Mutations in a minibinder against a Symbiopectobacterium lysozyme inhibitor domain

The binder covers a surface of strands, neighbouring loops and a short helical stretch on a C-type lysozyme inhibitor domain-containing protein from Symbiopectobacterium. Binding has not been measured, and all structures and outcomes here are computational predictions.

Target sequence: MNYRAVIPLALLLLLTAGCSAPQGMNCQGEVKTLPGHPIGMTSAIIIDNTVAFSVLMPKQRIESGLLHSVDSSRYVPWAVTKEGYLAQRLSGNRFCIINPEKNEYTIYQCQ

Starting binder, 88 residues: NSEESKEIIEYLKFILEQMDKVKEEIEEEKEENEEEEEEEELIEELETLKELLDILIDVAKNPKSIEFSKKLAKNIYKDFIKIIKKRQ

Predicted structure:
């Protein structure tokens, strides 16, 4: 047995390297009225896996759920959240949450 | 409900057409009276509302999203009427 500890250790290291914890992005959001007038700024951590995303804030967590494809000339995956928000994945570092109860939307730009 | 989804989509497209007509009217007025900052702001507001409507047309294709679509459409329409009133 010329390799009794080497192969098991190397395989374990590869598994741990491949199982990195999910990382959130630090994002800054501009809050706007529906016609696009700025109201204010906010921040969140967004965890994105391309098919869904989460918006993490101190007092609230928004889950998009599974995003639907858009079949128009504009590709913007979307979902309606359980809170009644429209969640949009604009890109890998841009996200939108529309709140119809407040007539506001927030565009998050992430690093 | 596929029929209800079609009805809301037709309504959304009708609103979009009205927004395009109002935008054209504002653009014609801007050319005739030389450019004014107020008219430019109204055009930008209309473009933002139109972008929301385009998204909503896609959302309304999902029957489970019809009630959400009606609520947001009502709010968009209210803001569109406010733009029309600013011109009077």
């Amino acid at each position: 047995m010329n390799y009794r500890a080497v192969i098991p250790l190397a395989l374990l290291l590869l598994l741990t390297a491949g199982c990195s914890a999910p990382q959130g992005m630090n994002c800054q959001g501009e809050v706007k009225t529906l016609p696009g007038h700025p109201i204010g700024m906010t921040s969140a951590i967004i965890i994105d896996n391309t098919v869904a995303f989460s918006v993490l804030m101190p007092k609230q967590r928004i889950e998009s759920g599974l995003l639907h494809s858009v079949d128009s000339s504009r590709y913007v995956p979307w979902a309606v959240t359980k809170e009644g928000y429209l969640a949009q994945r604009l890109s890998g570092n841009r996200f939108c949450i529309i709140n119809p109860e407040k007539n506001e939307y927030t565009i998050y730009q992430c690093q | 409900n596929s029929e209800e989804s079609k009805e809301i989509i037709e309504y959304l497209k009708f609103i979009l057409e009205q927004m395009d007509k109002v935008k054209e009217e504002i653009e014609e007025e801007k050319e005739e009276n030389e450019e004014e900052e107020e008219e430019e702001e109204l055009i930008e507001e209309l473009e933002t509302l139109k972008e929301l409507l385009d998204i909503l047309i896609d959302v309304a294709k999902n029957p489970k999203s019809i009630e959400f679509s009606k609520k947001l459409a009502k709010n968009i329409y209210k803001d569109f009427i406010k733009i029309i009133k600013k011109r009077q």

The binder's second helix runs from target L34, P35 and H37 across to W78 and L86, while its third lies over V80, I98 and P100. Mutated positions always belong to the binder. Each variant is compared with the parent sequence, meaning the best design so far.

The first variant changes E to D at position 45 and K to E at position 71. E45 rests against target P35 and H37, hydrogen bonding to the latter, and K71 touches target P100 and forms a salt bridge with E101. Predicted affinity decreases sharply, with no reliable binding mode. The shorter aspartate may fall short of H37, and the charge reversal could repel E101.

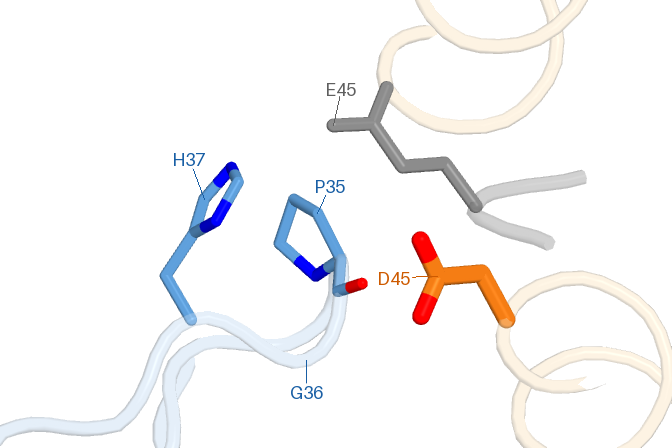
E to D at position 45 near target P35, G36 and H37, with old side chains gray, new ones orange and target residues blue. Only one of the repeated predictions is pictured each time, with dashes for its possible hydrogen bonds; the description keeps to bonds found in a majority of the models.

Next come E to K at position 10, which has no lasting target contact, and N to H at position 62, a loop residue against target W78. This variant outperforms in silico and becomes the parent sequence. K10 stays off the interface, H62 keeps the W78 contact, and binder K71 fits closer to target E101. A ring may suit the tryptophan better than an amide, though neither mutation is isolated.

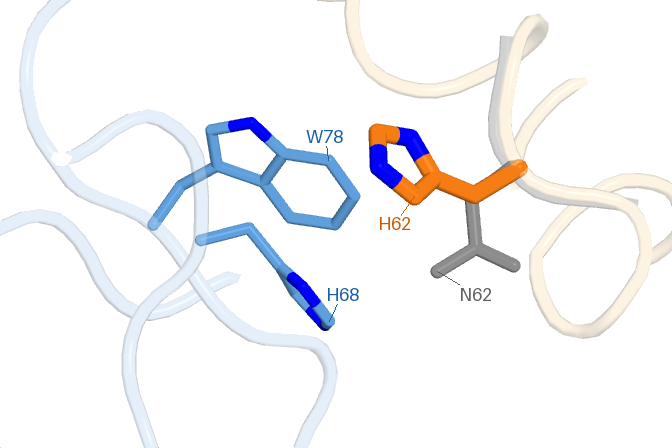
N to H at position 62, with target H68 and W78.

V to Y at position 59 is paired with H to N at position 62. Both old residues touch target W78, and V59 also meets L86. The calculation strongly disfavors the pair and cannot place the binder with confidence. Since N62 works in the starting complex, the bulky tyrosine is the likelier cause.

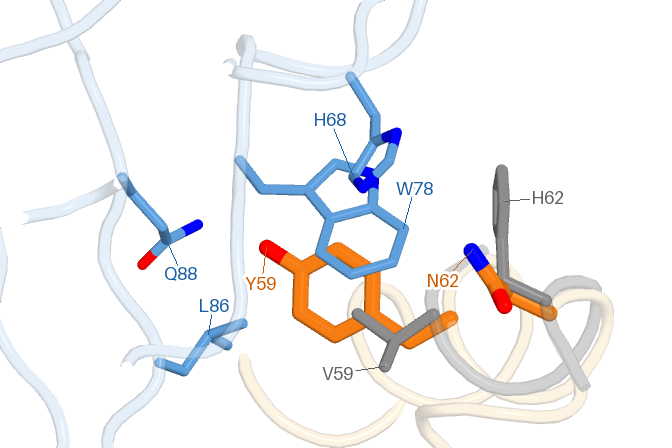
V to Y at position 59 and H to N at position 62, with target H68, W78, L86 and Q88.

Another variant takes D to E at position 58 and F to H at position 68. D58 hydrogen bonds to target S69 and W78 and touches Y75, while F68 sits among target V80, G84, Y85, L86 and P100. The modelled interface deteriorates severely, leaving no dependable pose. A polar histidine probably suits that largely nonpolar patch poorly, although the change at 58 may contribute.

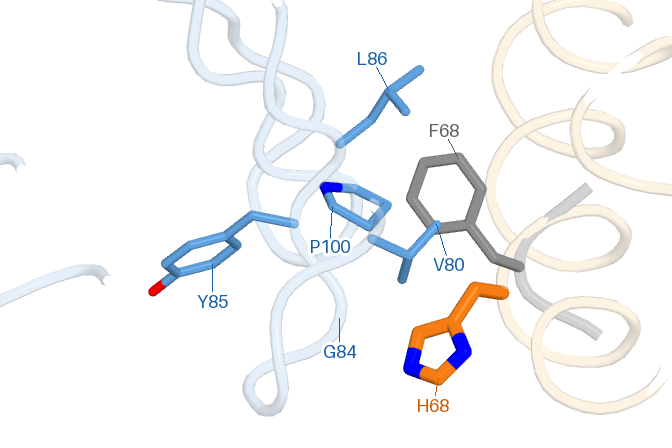
F to H at position 68, with target V80, G84, Y85, L86 and P100.

E to W at position 45 replaces the hydrogen bond partner of target H37, and N to Y at position 75 replaces an amide bonded to target N103 and the P100 backbone. The result is predicted to bind far worse, and its placement is uncertain. Rigid rings may be unable to reproduce these polar contacts.

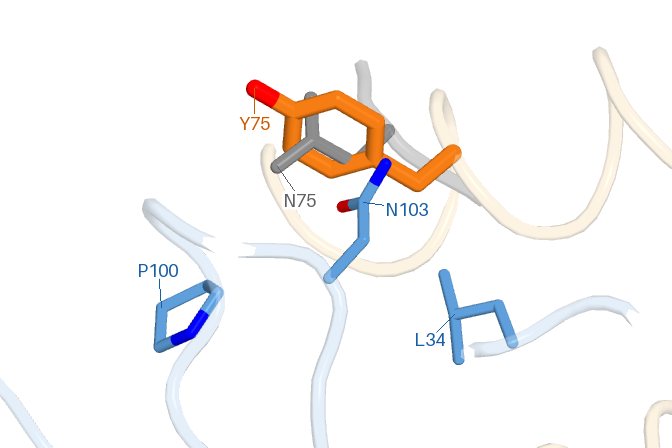
N to Y at position 75, with target L34, P100 and N103.

L to Q at position 52 and I to K at position 55 alter residues that lie against target L34 and graze L86 and Q88, respectively. The variant underperforms badly in silico, with no settled complex. Polar groups may be costly to bury beside the target's leucines.

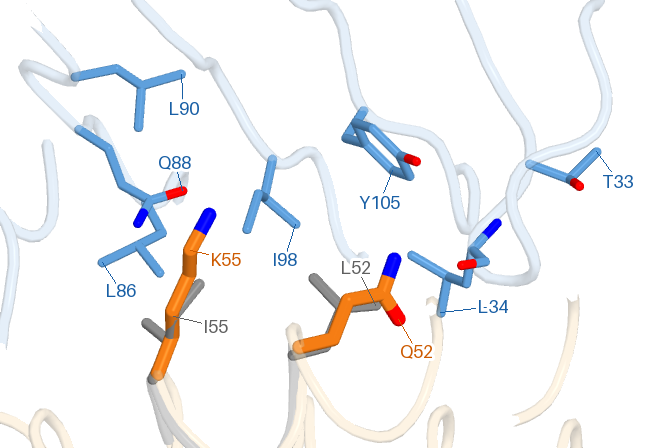
L to Q at position 52 and I to K at position 55 on the parent pose, with target residues including L34, L86 and Q88.

E to Y at position 45, beside target P35 and H37, comes with S to M at position 65, which only brushes target W78 and V80. Predicted affinity drops steeply and the docking is unreliable. Loss of the carboxylate at H37 could explain this, as could crowding by methionine.

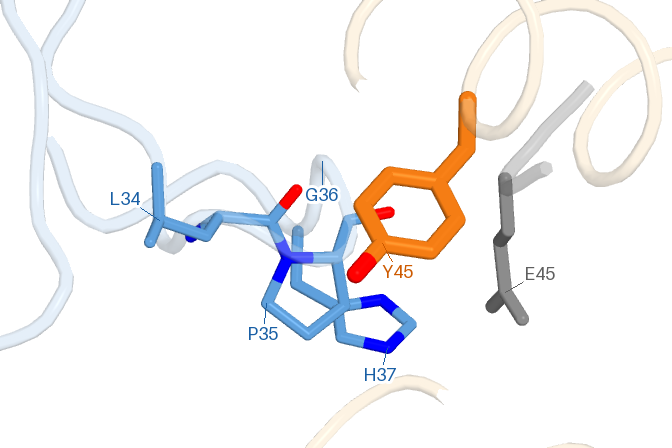
E to Y at position 45, with target L34, P35, G36 and H37.

The following pair is L to E at position 52, against target L34, and S to P at position 65, near target W78 and V80. It is heavily disfavored by the calculation, which finds no convincing arrangement. A charge is a poor partner for leucine, and proline may reshape the start of the third helix.

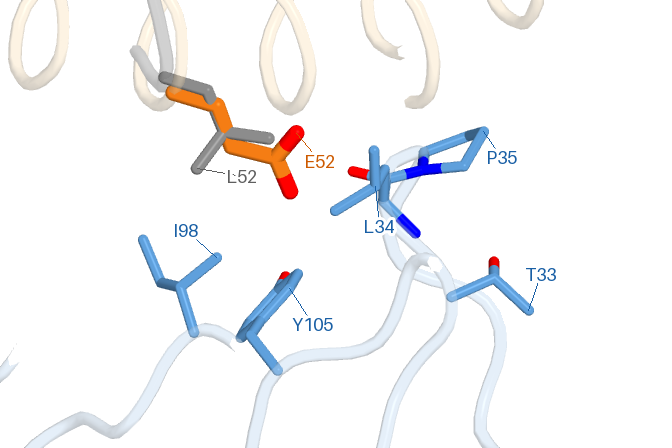
L to E at position 52 on the parent pose, with target residues including L34, P35 and I98.

L to R at position 72 and N to R at position 75 replace a contact with target L34 and I98 and the hydrogen bonds to P100 and N103. The modelled interface deteriorates drastically, and no trustworthy pose remains. Position 72 faces hydrophobic side chains, so a charge there is a plausible cause.

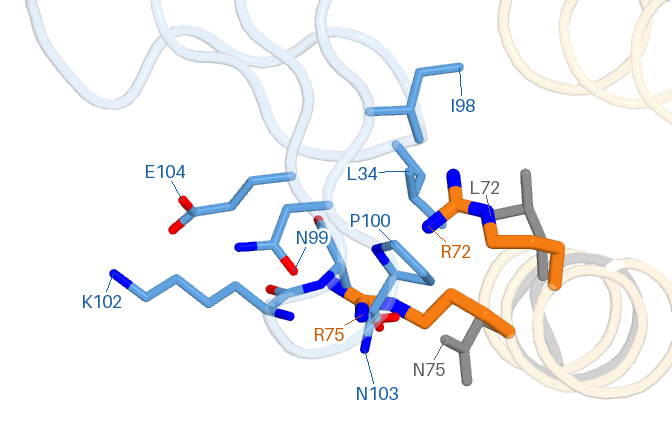
L to R at position 72 and N to R at position 75 on the parent pose, with target residues including L34, I98, P100 and N103.

L to P at position 49, which touches target L34 and P35, joins F to L at position 68, in the patch around target V80 and L86. This design is predicted to bind much worse, with no well-defined pose. Proline probably disrupts the second helix, and leucine may cover less of the patch.

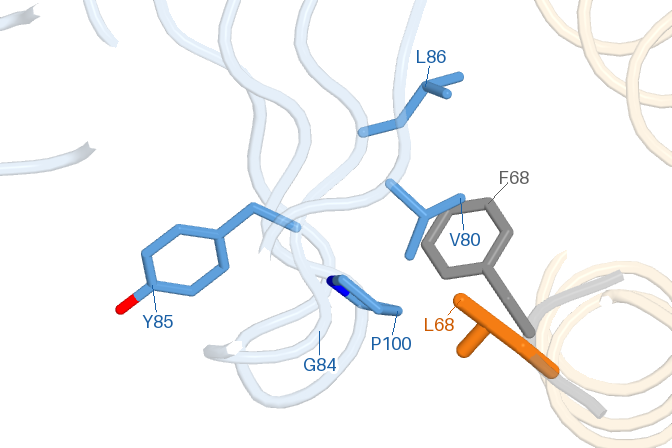
F to L at position 68 on the parent pose, with target V80, G84, Y85, L86 and P100.

H to F at position 62, on target W78, is combined with F to Q at position 68, in that same patch. Predicted affinity decreases. F62 reaches target H68 as well as W78, but Q68 retains only V80, and binder D58 loses its Y75 contact and W78 hydrogen bond. The reduced coverage at 68 probably outweighs any gain at 62.

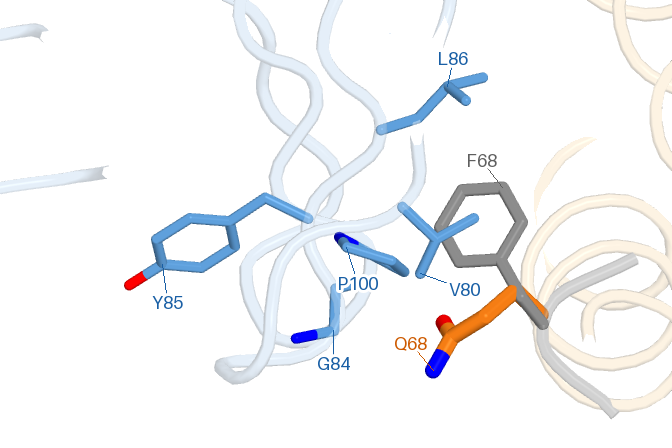
F to Q at position 68, with target V80, G84, Y85, L86 and P100.

The next mutations are D to P at position 54, which skims target Y75, and N to D at position 75, bonded to target P100 and N103. They underperform by a wide margin in silico, leaving the binder's location uncertain. Proline may kink the helix, and aspartate cannot donate a hydrogen bond to a backbone carbonyl.

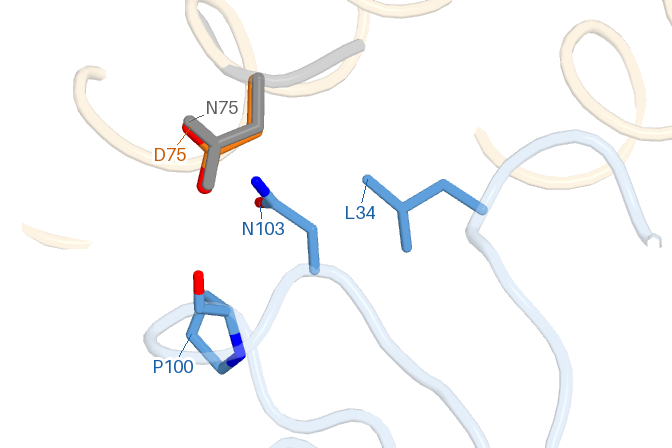
N to D at position 75 on the parent pose, with target L34, P100 and N103.

L to V at position 52 shortens the side chain on target L34, and K to Q at position 71 neutralizes the partner of target E101. The calculation strongly disfavors the variant and yields no credible complex. Lost hydrophobic reach, the lost salt bridge or both could be responsible.

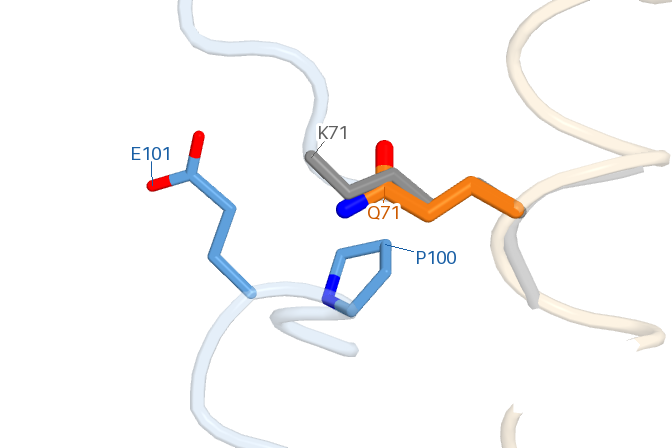
K to Q at position 71, with target P100 and E101.

E to V at position 41, against target H37, accompanies D to E at position 58, which contacts target S69, Y75 and W78. The modelled interface improves, and this becomes the parent sequence. V41 hardly reaches H37, while E58 gives up the hydrogen bonds and lies against V70 and Y75. These contacts do not clearly explain the gain, but tolerance of E58 points to position 68 as the problem in their earlier pairing.

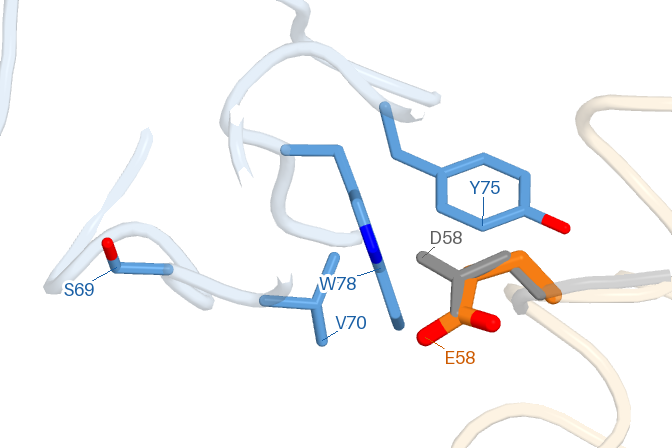
D to E at position 58, with target S69, V70, Y75 and W78.

D to E at position 54, at the edge of target Y75, is tried with I to Q at position 55, against target Q88. Predicted affinity is essentially unchanged, and the parent sequence stays. E54 brushes R74 and Y75, and Q55 lightly touches Y75, V76, W78, L86 and Q88. Such glancing contacts suggest some room for polar residues here.

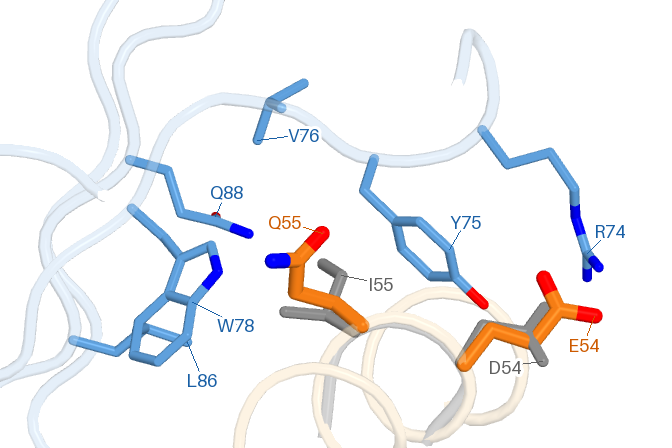
D to E at position 54 and I to Q at position 55, with target R74, Y75, V76, W78, L86 and Q88.

L to I at position 49 and V to F at position 59 change residues touching target L34 and P35, and W78 and L86, respectively. The pair is predicted to bind far worse, without a reliable orientation. As with tyrosine, a ring at 59 may be too large, though the isoleucine could also matter.

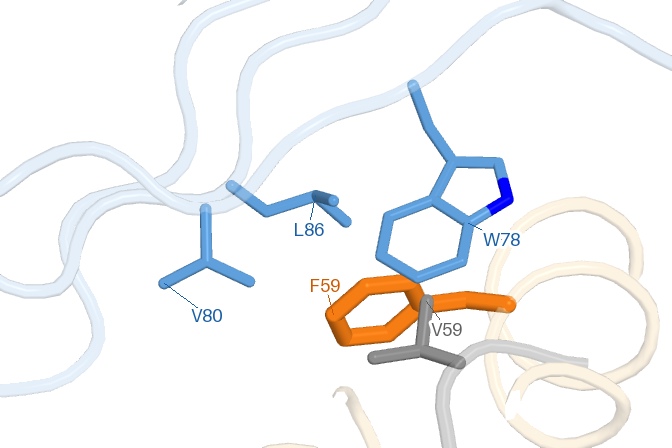
V to F at position 59, with target W78, V80 and L86.

I to Q at position 55, against target Q88, is now combined with N to R at position 75, bonded to target P100 and N103. The variant is favored by the calculation and is adopted. Q55 hydrogen bonds to the target V76 backbone, and R75 keeps both hydrogen bonds while adding a salt bridge to E101. Binder S65 settles against W78, and binder L72 trades L34 for P100. The added polar contacts plausibly explain the gain, though neither mutation is tested alone. The result also implicates position 72 in the earlier double arginine variant.

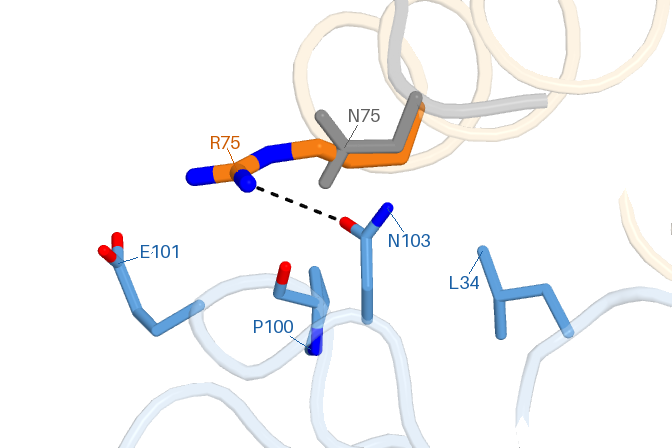
N to R at position 75, with target L34, P100, E101 and N103.

This is the best design overall, with a confidently modelled interface, and it is predicted to bind far better than the start. It carries K10, V41, Q55, E58, H62 and R75.

Final binder: NSEESKEIIKYLKFILEQMDKVKEEIEEEKEENEEEEEEEVLIEELETLKELLDQLIEVAKHPKSIEFSKKLAKRIYKDFIKIIKKRQ

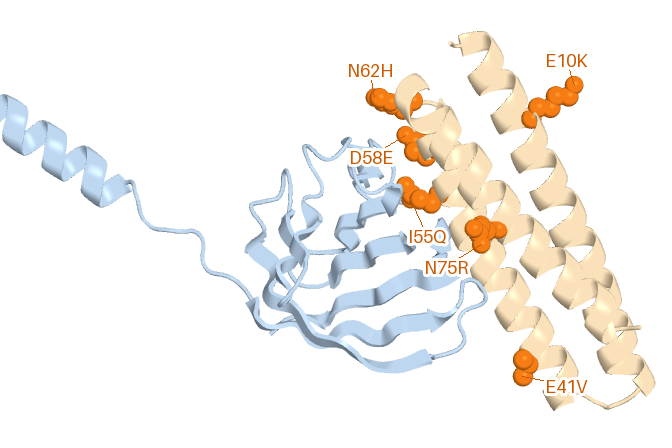
The final complex, with the target pale blue, the binder pale orange and side chains differing from the start as orange spheres.

Against this target, the predictions favor a hydrophobic centre: binder L49 and L52 on target L34, a compact V59 against W78 and L86, F68 across the patch from V80 to P100, and L72 on I98 and P100. Around it they favor polar side chains with enough reach: binder E45 to target H37, Q55 to the V76 backbone, E58 along V70 and Y75, and positive K71 and R75 beside E101. Binder H62 covers target H68 and W78, while the unmutated T48 and D54 bond to the P35 backbone and R74.

The calculations disfavor variants with polar or charged residues at 52, 68 or 72, smaller ones at 52 or 68, aromatic rings at 45, 59 or 75, acids at 71 or 75, or prolines in the contacting helices. Because every variant carries two mutations, each of these preferences is an inference.